# Nanobody replacements against a polymerase nucleotidyl transferase domain-containing protein

The target is a polymerase nucleotidyl transferase domain-containing protein from Candidatus Acetothermia bacterium, possibly a single domain of it.

Target sequence: MGTSLAERREQCAAALERALELAISRLAELPEVEKLVVFGSYQRGSRDLFTDLDLLVVIRSTEGFLERMQRLYGLLAGTGVDLDLFAYTPEEIEENMSRPFFRRILAEGEVIHEKRG

Starting nanobody, numbered sequentially along the chain: QVQLVESGGGLVQAGGSLRLSCAASGFTSGILSMAWYRQAPGKEREWVAAIRAFTGRTRYADSVKGRFTISRDNAKNTVYLQMNSLKPEDTAVYYCNVRAFDSSPLPEEYWGQGTQVTVSA

Predicted structure:
């Protein structure tokens, strides 16, 4: 006997919204973060087992890809945030703009934070 | 080249335990998540458990919650599935799944060949 299906979906949405708010509060304070974009899972089957939403972080960085991913996930450690995080430099996005992954994000994603400039 | 090697499957009586391992090699970038799926004969492949590599967060399908535990070796790209209180309904081929950044910063999904788990009544 468990929570109804509708209640579980509503609870998931509320949890995701709280996770987004916390992620924004931790990441937007970084001056090198230029933009945060929320996008839904576009992959079928197993790929997004933790959440329905993913977060794109546009970040100025000289770190290698893995190093900056580890650093940003480290900022969310201990918070209970349950989002997939993808951190790219503006140059990496521009270089890969023709790829389906980035095109879907740019077409379907919602900008939730953008550095004033 | 990317390789996923599952091991630890076998035949076990109901109520018994098995521990599956999946060793991931050949990744030159980071692993995003690791997961276990299973497929019984004549059925669709279903998700069982997942672990997020960067944070260690775990999630389980309702049918295995409390009986199965997914874990990861901190120093290795190896994921484990501890399966306790096994039931005949758990009989399936178990597949390892990895989402990773392999040759580019774009996420890719990889599957192992599977390991058979058979639970006898």
């Amino acid at each position: 006997m468990g929570t109804s299906l509708a209640e579980r979906r509503e609870q998931c949405a509320a949890a995701l919204e709280r996770a987004l708010e916390l992620a924004i509060s931790r990441l937007a304070e970084l001056p090198e973060v230029e933009k945060l974009v929320v996008f839904g899972s576009y992959q079928r089957g197993s790929r997004d087992l933790f959440t329905d939403l993913d977060l794109l972080v546009v970040i100025r960085s000289t770190e290698g890809f893995l190093e900056r991913m580890q650093r940003l996930y480290g900022l969310l450690a201990g918070t209970g945030v349950d989002l997939d995080l993808f951190a790219y430099t503006p140059e990496e996005i521009e270089e890969n703009m023709s790829r389906p992954f980035f095109r879907r994000i740019l077409a379907e994603g919602e900008v939730i934070h953008e550095k004033r400039g | 080249q990317v390789q996923l090697v599952e091991s630890g499957g076998g035949l076990v009586q109901a109520g018994g335990s098995l521990r599956l391992s999946c060793a991931a090699s050949g990744f030159t970038s980071g692993i995003l998540s690791m997961a276990w799926y299973r497929q019984a004969p004549g059925k669709e492949r279903e998700w069982v458990a997942a672990i997020r590599a960067f944070t260690g967060r775990t999630r389980y399908a309702d049918s295995v919650k409390g009986r199965f535990t997914i874990s990861r070796d901190n120093a290795k790209n190896t994921v484990y599935l501890q399966m306790n209180s096994l039931k005949p309904e758990d009989t399936a081929v178990y597949y390892c799944n990895v989402r990773a950044f392999d040759s580019s910063p774009l996420p890719e999904e990889y599957w192992g060949q599977g390991t058979q788990v058979t639970v006898s009544a």

All structures and binding effects described here were computed, not measured.

## Phe54 to Tyr and Leu106 to Arg

Replacing Phe54 with Tyr and Leu106 with Arg weakened the modelled interaction. In the starting nanobody, Phe54 in CDR2 lay against target Met69, Gln70 and Tyr73, and Leu106 in CDR3 against target Arg99, Phe101 and Phe102. The mutant could not be placed reliably. Repulsion between the new arginine and target Arg99 was plausible, though the tyrosine may also have contributed.

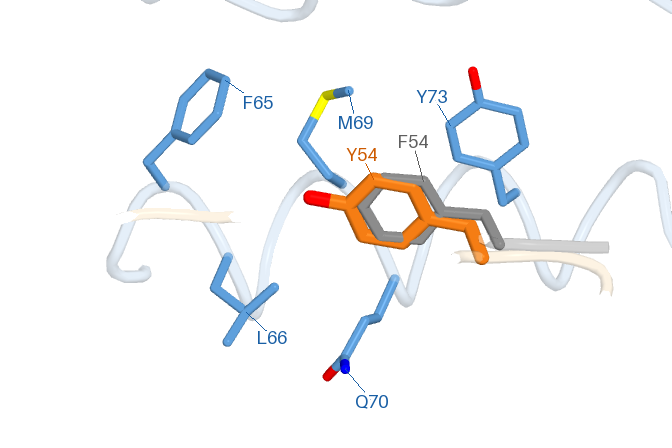
Phe54 to Tyr near target Met69, Gln70 and Tyr73, with the old side chain gray, the new one orange and target residues blue. These views use one predicted model apiece and draw its polar contacts as dashes; some don't hold up in repeat predictions, and the text doesn't count them.

## Phe101 to His and Glu109 to Asp

Phe101 to His with Glu109 to Asp, both in CDR3, gave a predicted loss. Binder Phe101 had rested on a hydrophobic patch of target Phe65, Met69 and Phe86, while Glu109 had no stable contact. No dependable complex emerged, but the smaller, polar histidine was the likelier cause.

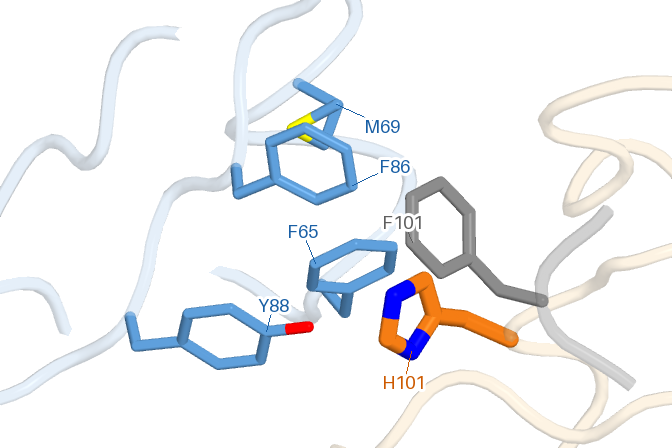
Phe101 to His near target Phe65, Met69 and Phe86.

## Ser33 to Phe and Arg59 to Leu

The calculation disfavored Ser33 to Phe in CDR1 with Arg59 to Leu in CDR2. Ser33 had made no lasting contact, whereas Arg59 had packed against target Phe50 and formed a salt bridge with Asp82. Leucine cannot supply that charge, but the mutant's position was too uncertain to show which replacement mattered.

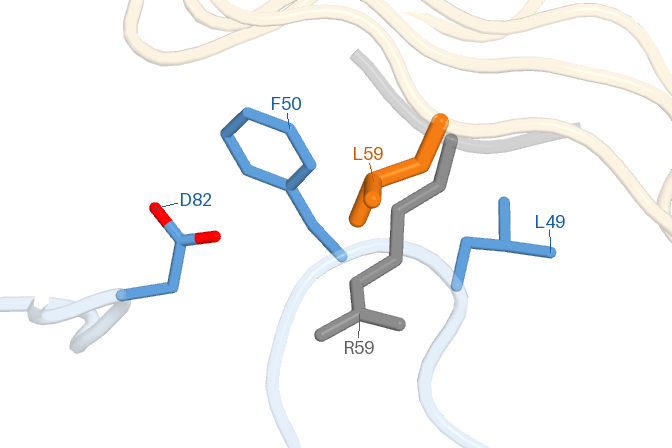
Arg59 to Leu near target Leu49, Phe50 and Asp82.

## Gly30 to Asn and Arg59 to Tyr

Predicted affinity decreased with Gly30 to Asn and Arg59 to Tyr. Gly30 in CDR1 had only grazed target Leu66, so the pair put a polar group near a hydrophobic residue while removing a charge beside target Asp82. With no trustworthy model to inspect, the cause remained open, and the starting nanobody stayed the working design.

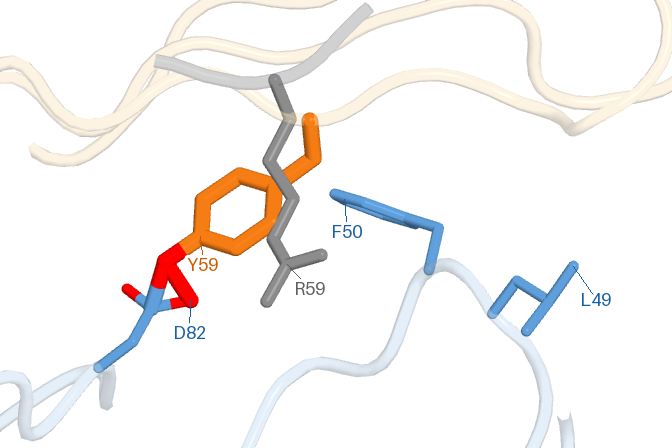
Arg59 to Tyr near target Leu49, Phe50 and Asp82.

## Gly30 to Ile and Leu106 to Glu

Gly30 to Ile with Leu106 to Glu brought a predicted gain, and this mutant became the working design. Ile30 reached target Met69 and Gln70, adding packing that glycine could not provide. Glu106 formed a salt bridge with target Arg99 and still touched target Phe101, though no longer Phe102. Either replacement could have supplied the benefit.

Elsewhere, binder Phe54 exchanged target Gln70 for Leu76 and Ala77. Binder Arg59 lost its salt bridge to Asp82, and binder Pro105 its packing against Tyr88.

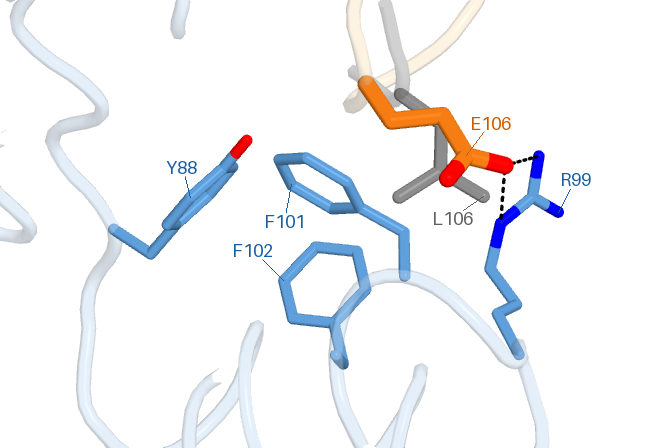
Leu106 to Glu near target Arg99, Phe101 and Phe102.

## Thr55 to Arg and Ser104 to Leu

Thr55 to Arg in CDR2 and Ser104 to Leu in CDR3 left predicted affinity about the same. Thr55 had hydrogen-bonded to target Asp82 in the working design, and Arg55 lay against Gly80 instead of pairing with that acid. Leu104, like the serine, only brushed target Arg99, so its bulk found little use. Neither replacement was kept.

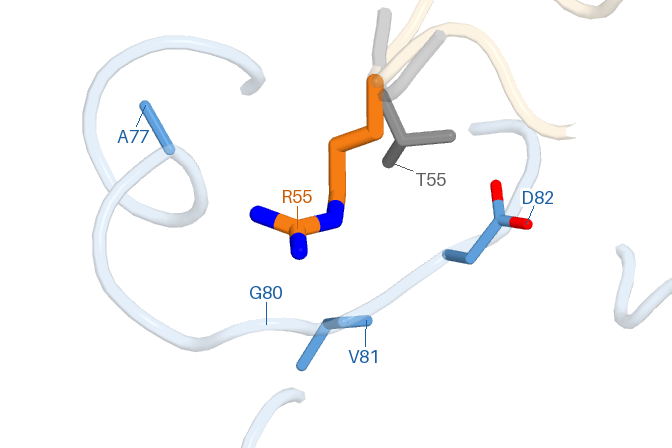
Thr55 to Arg near target Gly80, Val81 and Asp82.

## Thr55 to Asn and Arg57 to Asn

The calculation was essentially indifferent to Thr55 to Asn with Arg57 to Asn in CDR2, and the working design stood. Thr55's hydrogen bond and Arg57's salt bridge to target Asp82 both disappeared, and binder Phe54 left target Leu76 and Ala77. These losses did not explain the neutral result, although exposed polar contacts often contribute little because water competes for them.

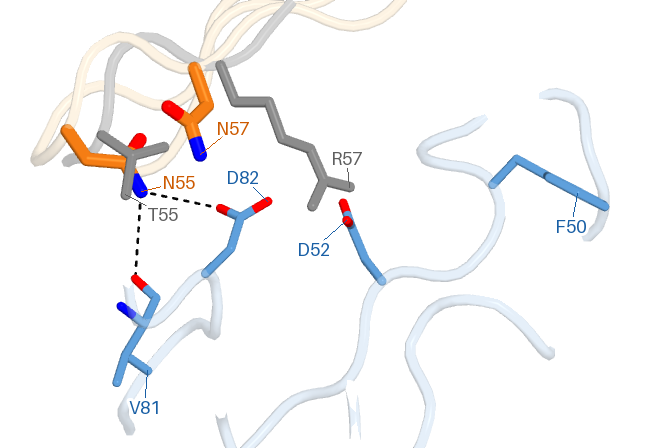
Arg57 to Asn and Thr55 to Asn near target Phe50, Val81 and Asp82.

## Arg52 to Gly and Phe101 to Leu

A large predicted loss followed Arg52 to Gly in CDR2 with Phe101 to Leu. Arg52 had formed salt bridges with target Asp82 and Asp84, and glycine held on to nothing. Leu101 kept target Phe65 but missed Met69 and Phe86. The nanobody shifted, and its Phe54 lost target Leu76 and Ala77. Stripping a polar anchor and a hydrophobic one together probably accounted for the size of the drop.

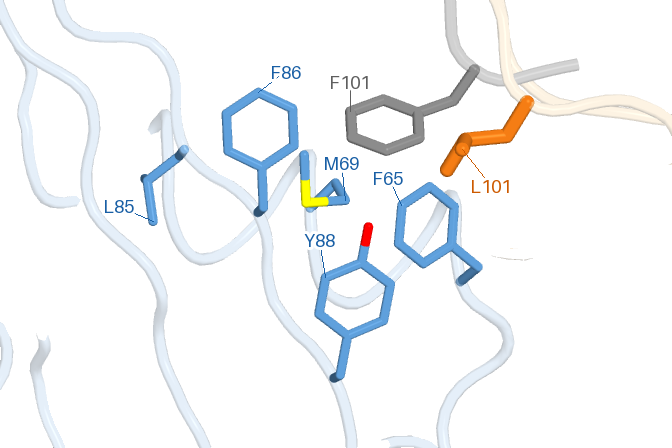
Phe101 to Leu near target Phe65, Met69 and Phe86.

## Arg59 to Leu and Pro105 to Val

With Arg59 to Leu and Pro105 to Val in CDR3, the modelled interaction hardly changed, and neither was carried forward. Leu59 gave up a hydrogen bond to the backbone of target Phe50 but packed against both Leu49 and Phe50, and binder Arg57 also reached Phe50. Val105 reproduced proline's backbone hydrogen bond to target Tyr88 and its contact with Phe102. Arg59 thus seemed dispensable in this background, where it already lacked its salt bridge.

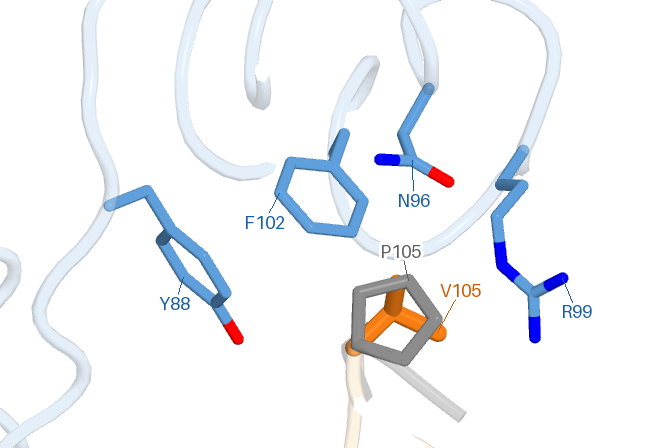
Pro105 to Val near target Tyr88 and Phe102.

## Glu106 to Gly and Pro107 to Leu

Glu106 to Gly with Pro107 to Leu was expected to hurt badly. Glu106 had paired with target Arg99, and Pro107 had sat against target Phe86 and Phe101. The mutant had no well-defined placement. Losing the side chain at 106 and the rigid proline beside it may have both removed contacts and loosened CDR3.

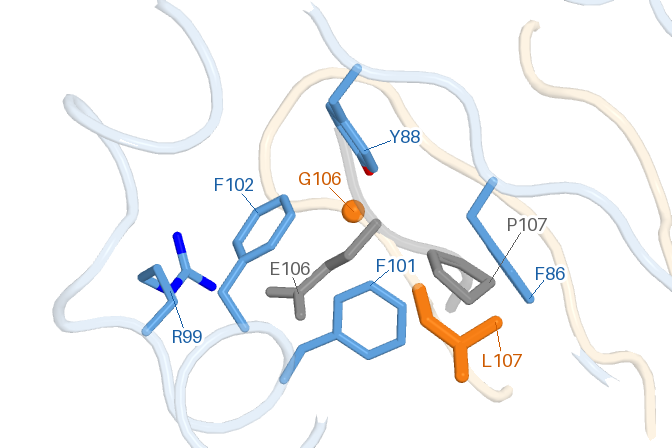
Pro107 to Leu and Glu106 to Gly near target Phe86, Arg99 and Phe101.

## Thr55 to Ala and Phe101 to Tyr

Predicted affinity fell for Thr55 to Ala with Phe101 to Tyr. Ala55 lost the hydrogen bond to target Asp82, while Tyr101 retained target Phe65, Met69 and Phe86. Earlier mutants had lost that hydrogen bond without an overall penalty, so suspicion fell on the tyrosine hydroxyl in a nonpolar patch, although the contacts did not demonstrate this.

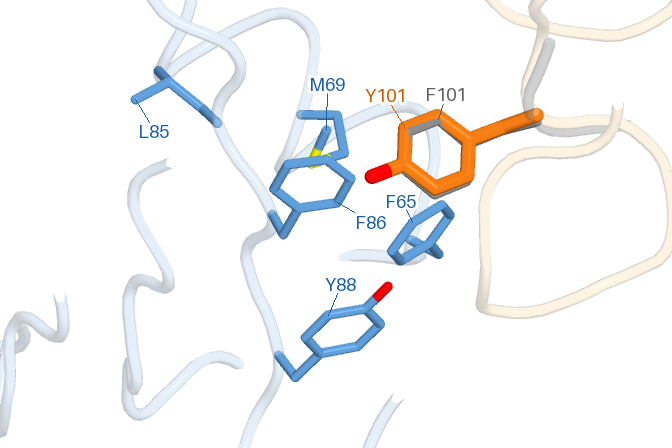
Phe101 to Tyr near target Phe65, Met69 and Phe86.

## Thr28 to Ile and Phe54 to Trp

Thr28 to Ile in CDR1 with Phe54 to Trp produced no clear predicted change, leaving the working design as it was. Ile28 lost threonine's marginal contact with target Leu66. Trp54 kept target Tyr73 and traded Leu76 and Ala77 for Gln70, while binder Arg57 picked up target Phe50. The larger ring apparently relocated the packing without improving it.

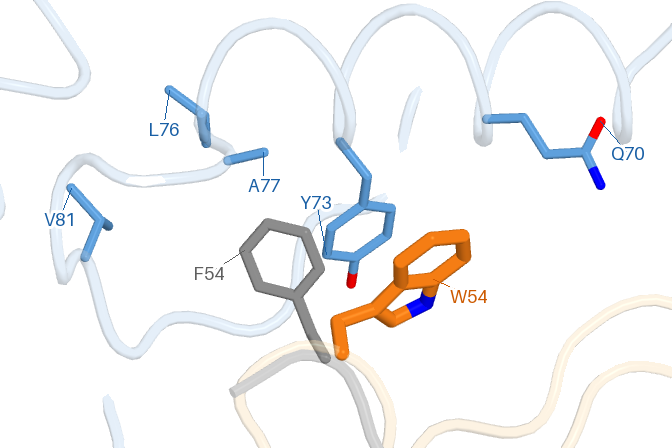
Phe54 to Trp near target Gln70, Tyr73, Leu76 and Ala77.

## Ile30 to Met and Glu106 to Lys

The calculation strongly disfavored Ile30 to Met with Glu106 to Lys. Ile30 had packed against target Met69 and Gln70, and Glu106 had complemented target Arg99. No reliable binding arrangement was found. Methionine preserved hydrophobic character, whereas lysine reversed the charge, making repulsion the more plausible explanation, as with the earlier arginine at 106.

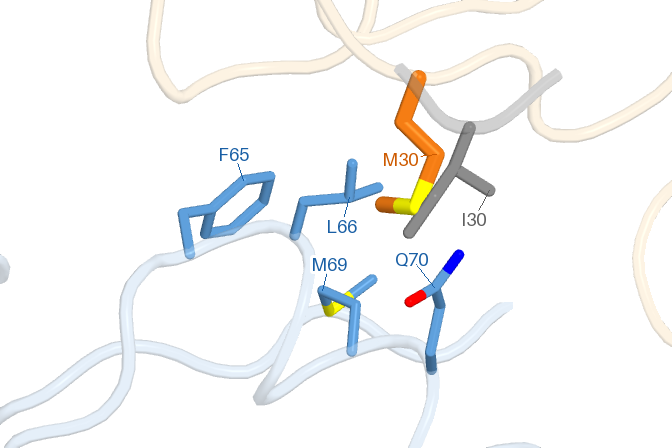
Ile30 to Met near target Leu66, Met69 and Gln70.

## Pro105 to Met and Glu106 to Met

Pro105 to Met with Glu106 to Met strengthened the modelled interaction, and both entered the working design. Met105 kept the backbone hydrogen bond to target Tyr88 and packed against Phe65 and Glu92 in place of Phe102. Met106 gave up the salt bridge but spread across target Tyr88, Asn96, Arg99, Phe101 and Phe102. Long, flexible side chains seemed to suit this aromatic-rich surface.

The nanobody also moved. Its Phe54 exchanged target Leu76 and Ala77 for Leu66 and Met69, its Thr55 reached Tyr73, and its Ile30 left Met69.

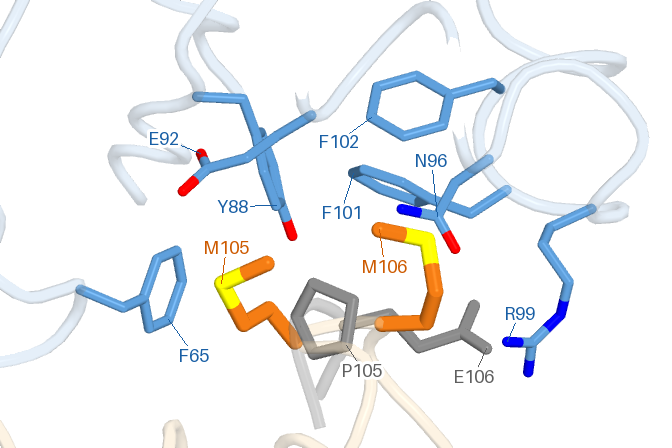
Glu106 to Met and Pro105 to Met near target Phe65, Tyr88, Glu92, Arg99 and Phe102.

## Phe101 to Ile and Ser104 to Gln

Phe101 to Ile with Ser104 to Gln was expected to hurt. Gln104 gained a hydrogen bond to target Arg99, which serine had barely reached, but Ile101 kept only target Phe65 and Phe86, losing Met69. In CDR2, Phe54 left target Leu66, Thr55 left Tyr73, and Arg57 lost its salt bridge with Asp82. The new hydrogen bond apparently could not offset the thinner packing.

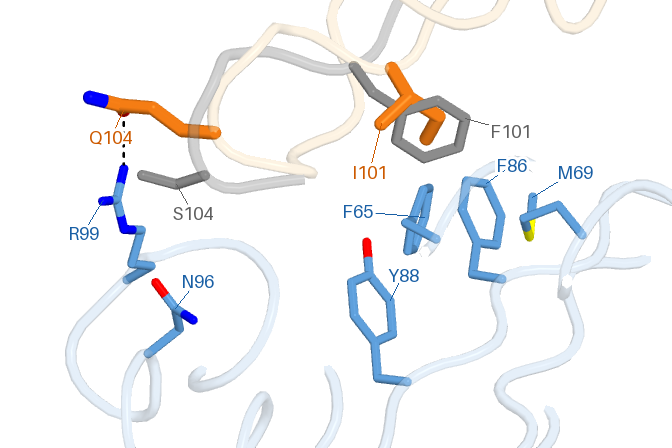
Phe101 to Ile and Ser104 to Gln near target Phe65, Met69, Phe86 and Arg99.

## Ser104 to Asn and Met106 to Leu

The modelled interaction got weaker with Ser104 to Asn and Met106 to Leu. Asn104 remained peripheral. Leu106 held target Arg99, Phe101 and Phe102 but missed Tyr88 and Asn96, suggesting that methionine's reach mattered. The nanobody shifted, and its Ile30 regained target Met69 while Phe54 lost Leu66 and Met69. Binder Thr55 swapped target Tyr73 for a hydrogen bond to Asp82. The two methionines stayed in the working design.

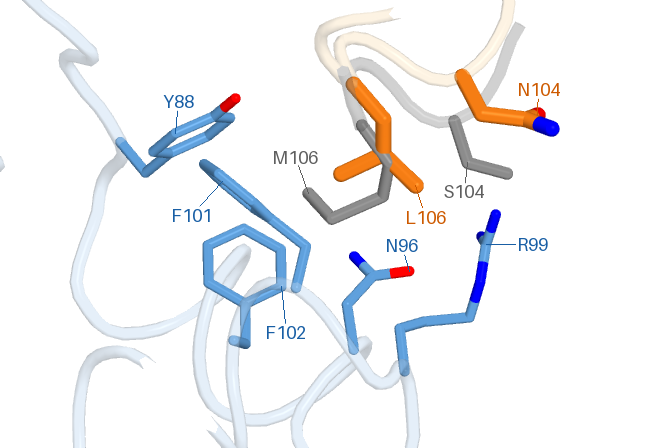
Met106 to Leu and Ser104 to Asn near target Tyr88, Asn96 and Arg99.

## Arg52 to His and Thr55 to Tyr

Predicted affinity increased with Arg52 to His and Thr55 to Tyr, and both were kept. Arg52 had formed salt bridges with target Asp52, Asp82 and Asp84. His52 instead hydrogen-bonded to Asp84 and packed against Tyr73. Tyr55 preserved threonine's contact with Tyr73, added Asp82 and hydrogen-bonded to the backbone of target Leu83. Binder Arg57 packed less on Asp82 but gained a hydrogen bond to the backbone of target Val81. Rings that can both pack and hydrogen-bond seemed to suit this mixed surface, though their separate contributions were unknown.

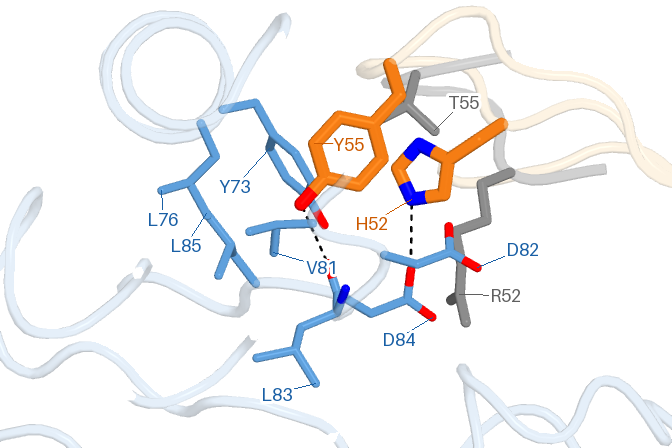
Arg52 to His and Thr55 to Tyr near target Tyr73, Asp82, Leu83 and Asp84.

## The final design and what the target wants

The last mutant was the best overall, with a confidently modelled interface and a large predicted gain over the start. It carried Gly30 to Ile, Arg52 to His, Thr55 to Tyr, Pro105 to Met and Leu106 to Met.

Final sequence: QVQLVESGGGLVQAGGSLRLSCAASGFTSIILSMAWYRQAPGKEREWVAAIHAFYGRTRYADSVKGRFTISRDNAKNTVYLQMNSLKPEDTAVYYCNVRAFDSSMMPEEYWGQGTQVTVSA

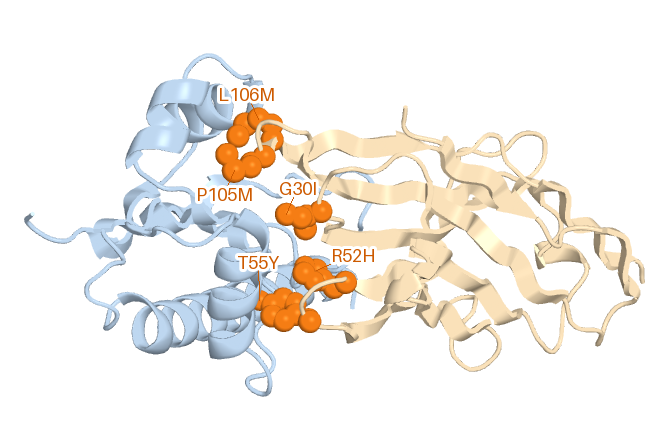
The final complex, with the target pale blue, the binder pale orange and side chains that differ from the start as orange spheres.

The predictions favored a hydrophobic center, with binder Phe101 on target Phe65, Met69 and Phe86, flanked by binder Leu32 and Pro107 on Phe86. Methionines at binder 105 and 106 extended this packing toward target Glu92, Asn96 and Phe102, while the backbone at 105 hydrogen-bonded to Tyr88. Along the target helix spanning Phe65 to Tyr73, the favored side chains were isoleucine at 30 and an aromatic ring at 54.

Near target Asp82 and Asp84, the calculation preferred hydrogen-bonding rings at binder 52 and 55. Binder Arg57, Arg59 and Arg99 supplied salt bridges to these acids, although the first two appeared replaceable in an earlier working design. Binder Asp102 paired with target Arg99.

The predictions argued against smaller or more polar residues at binder 101, positive charge at 106, and glycine at 52 or 106, and showed no benefit from enlarging 104. Because every mutant carried two replacements, these single-position preferences remain inferences.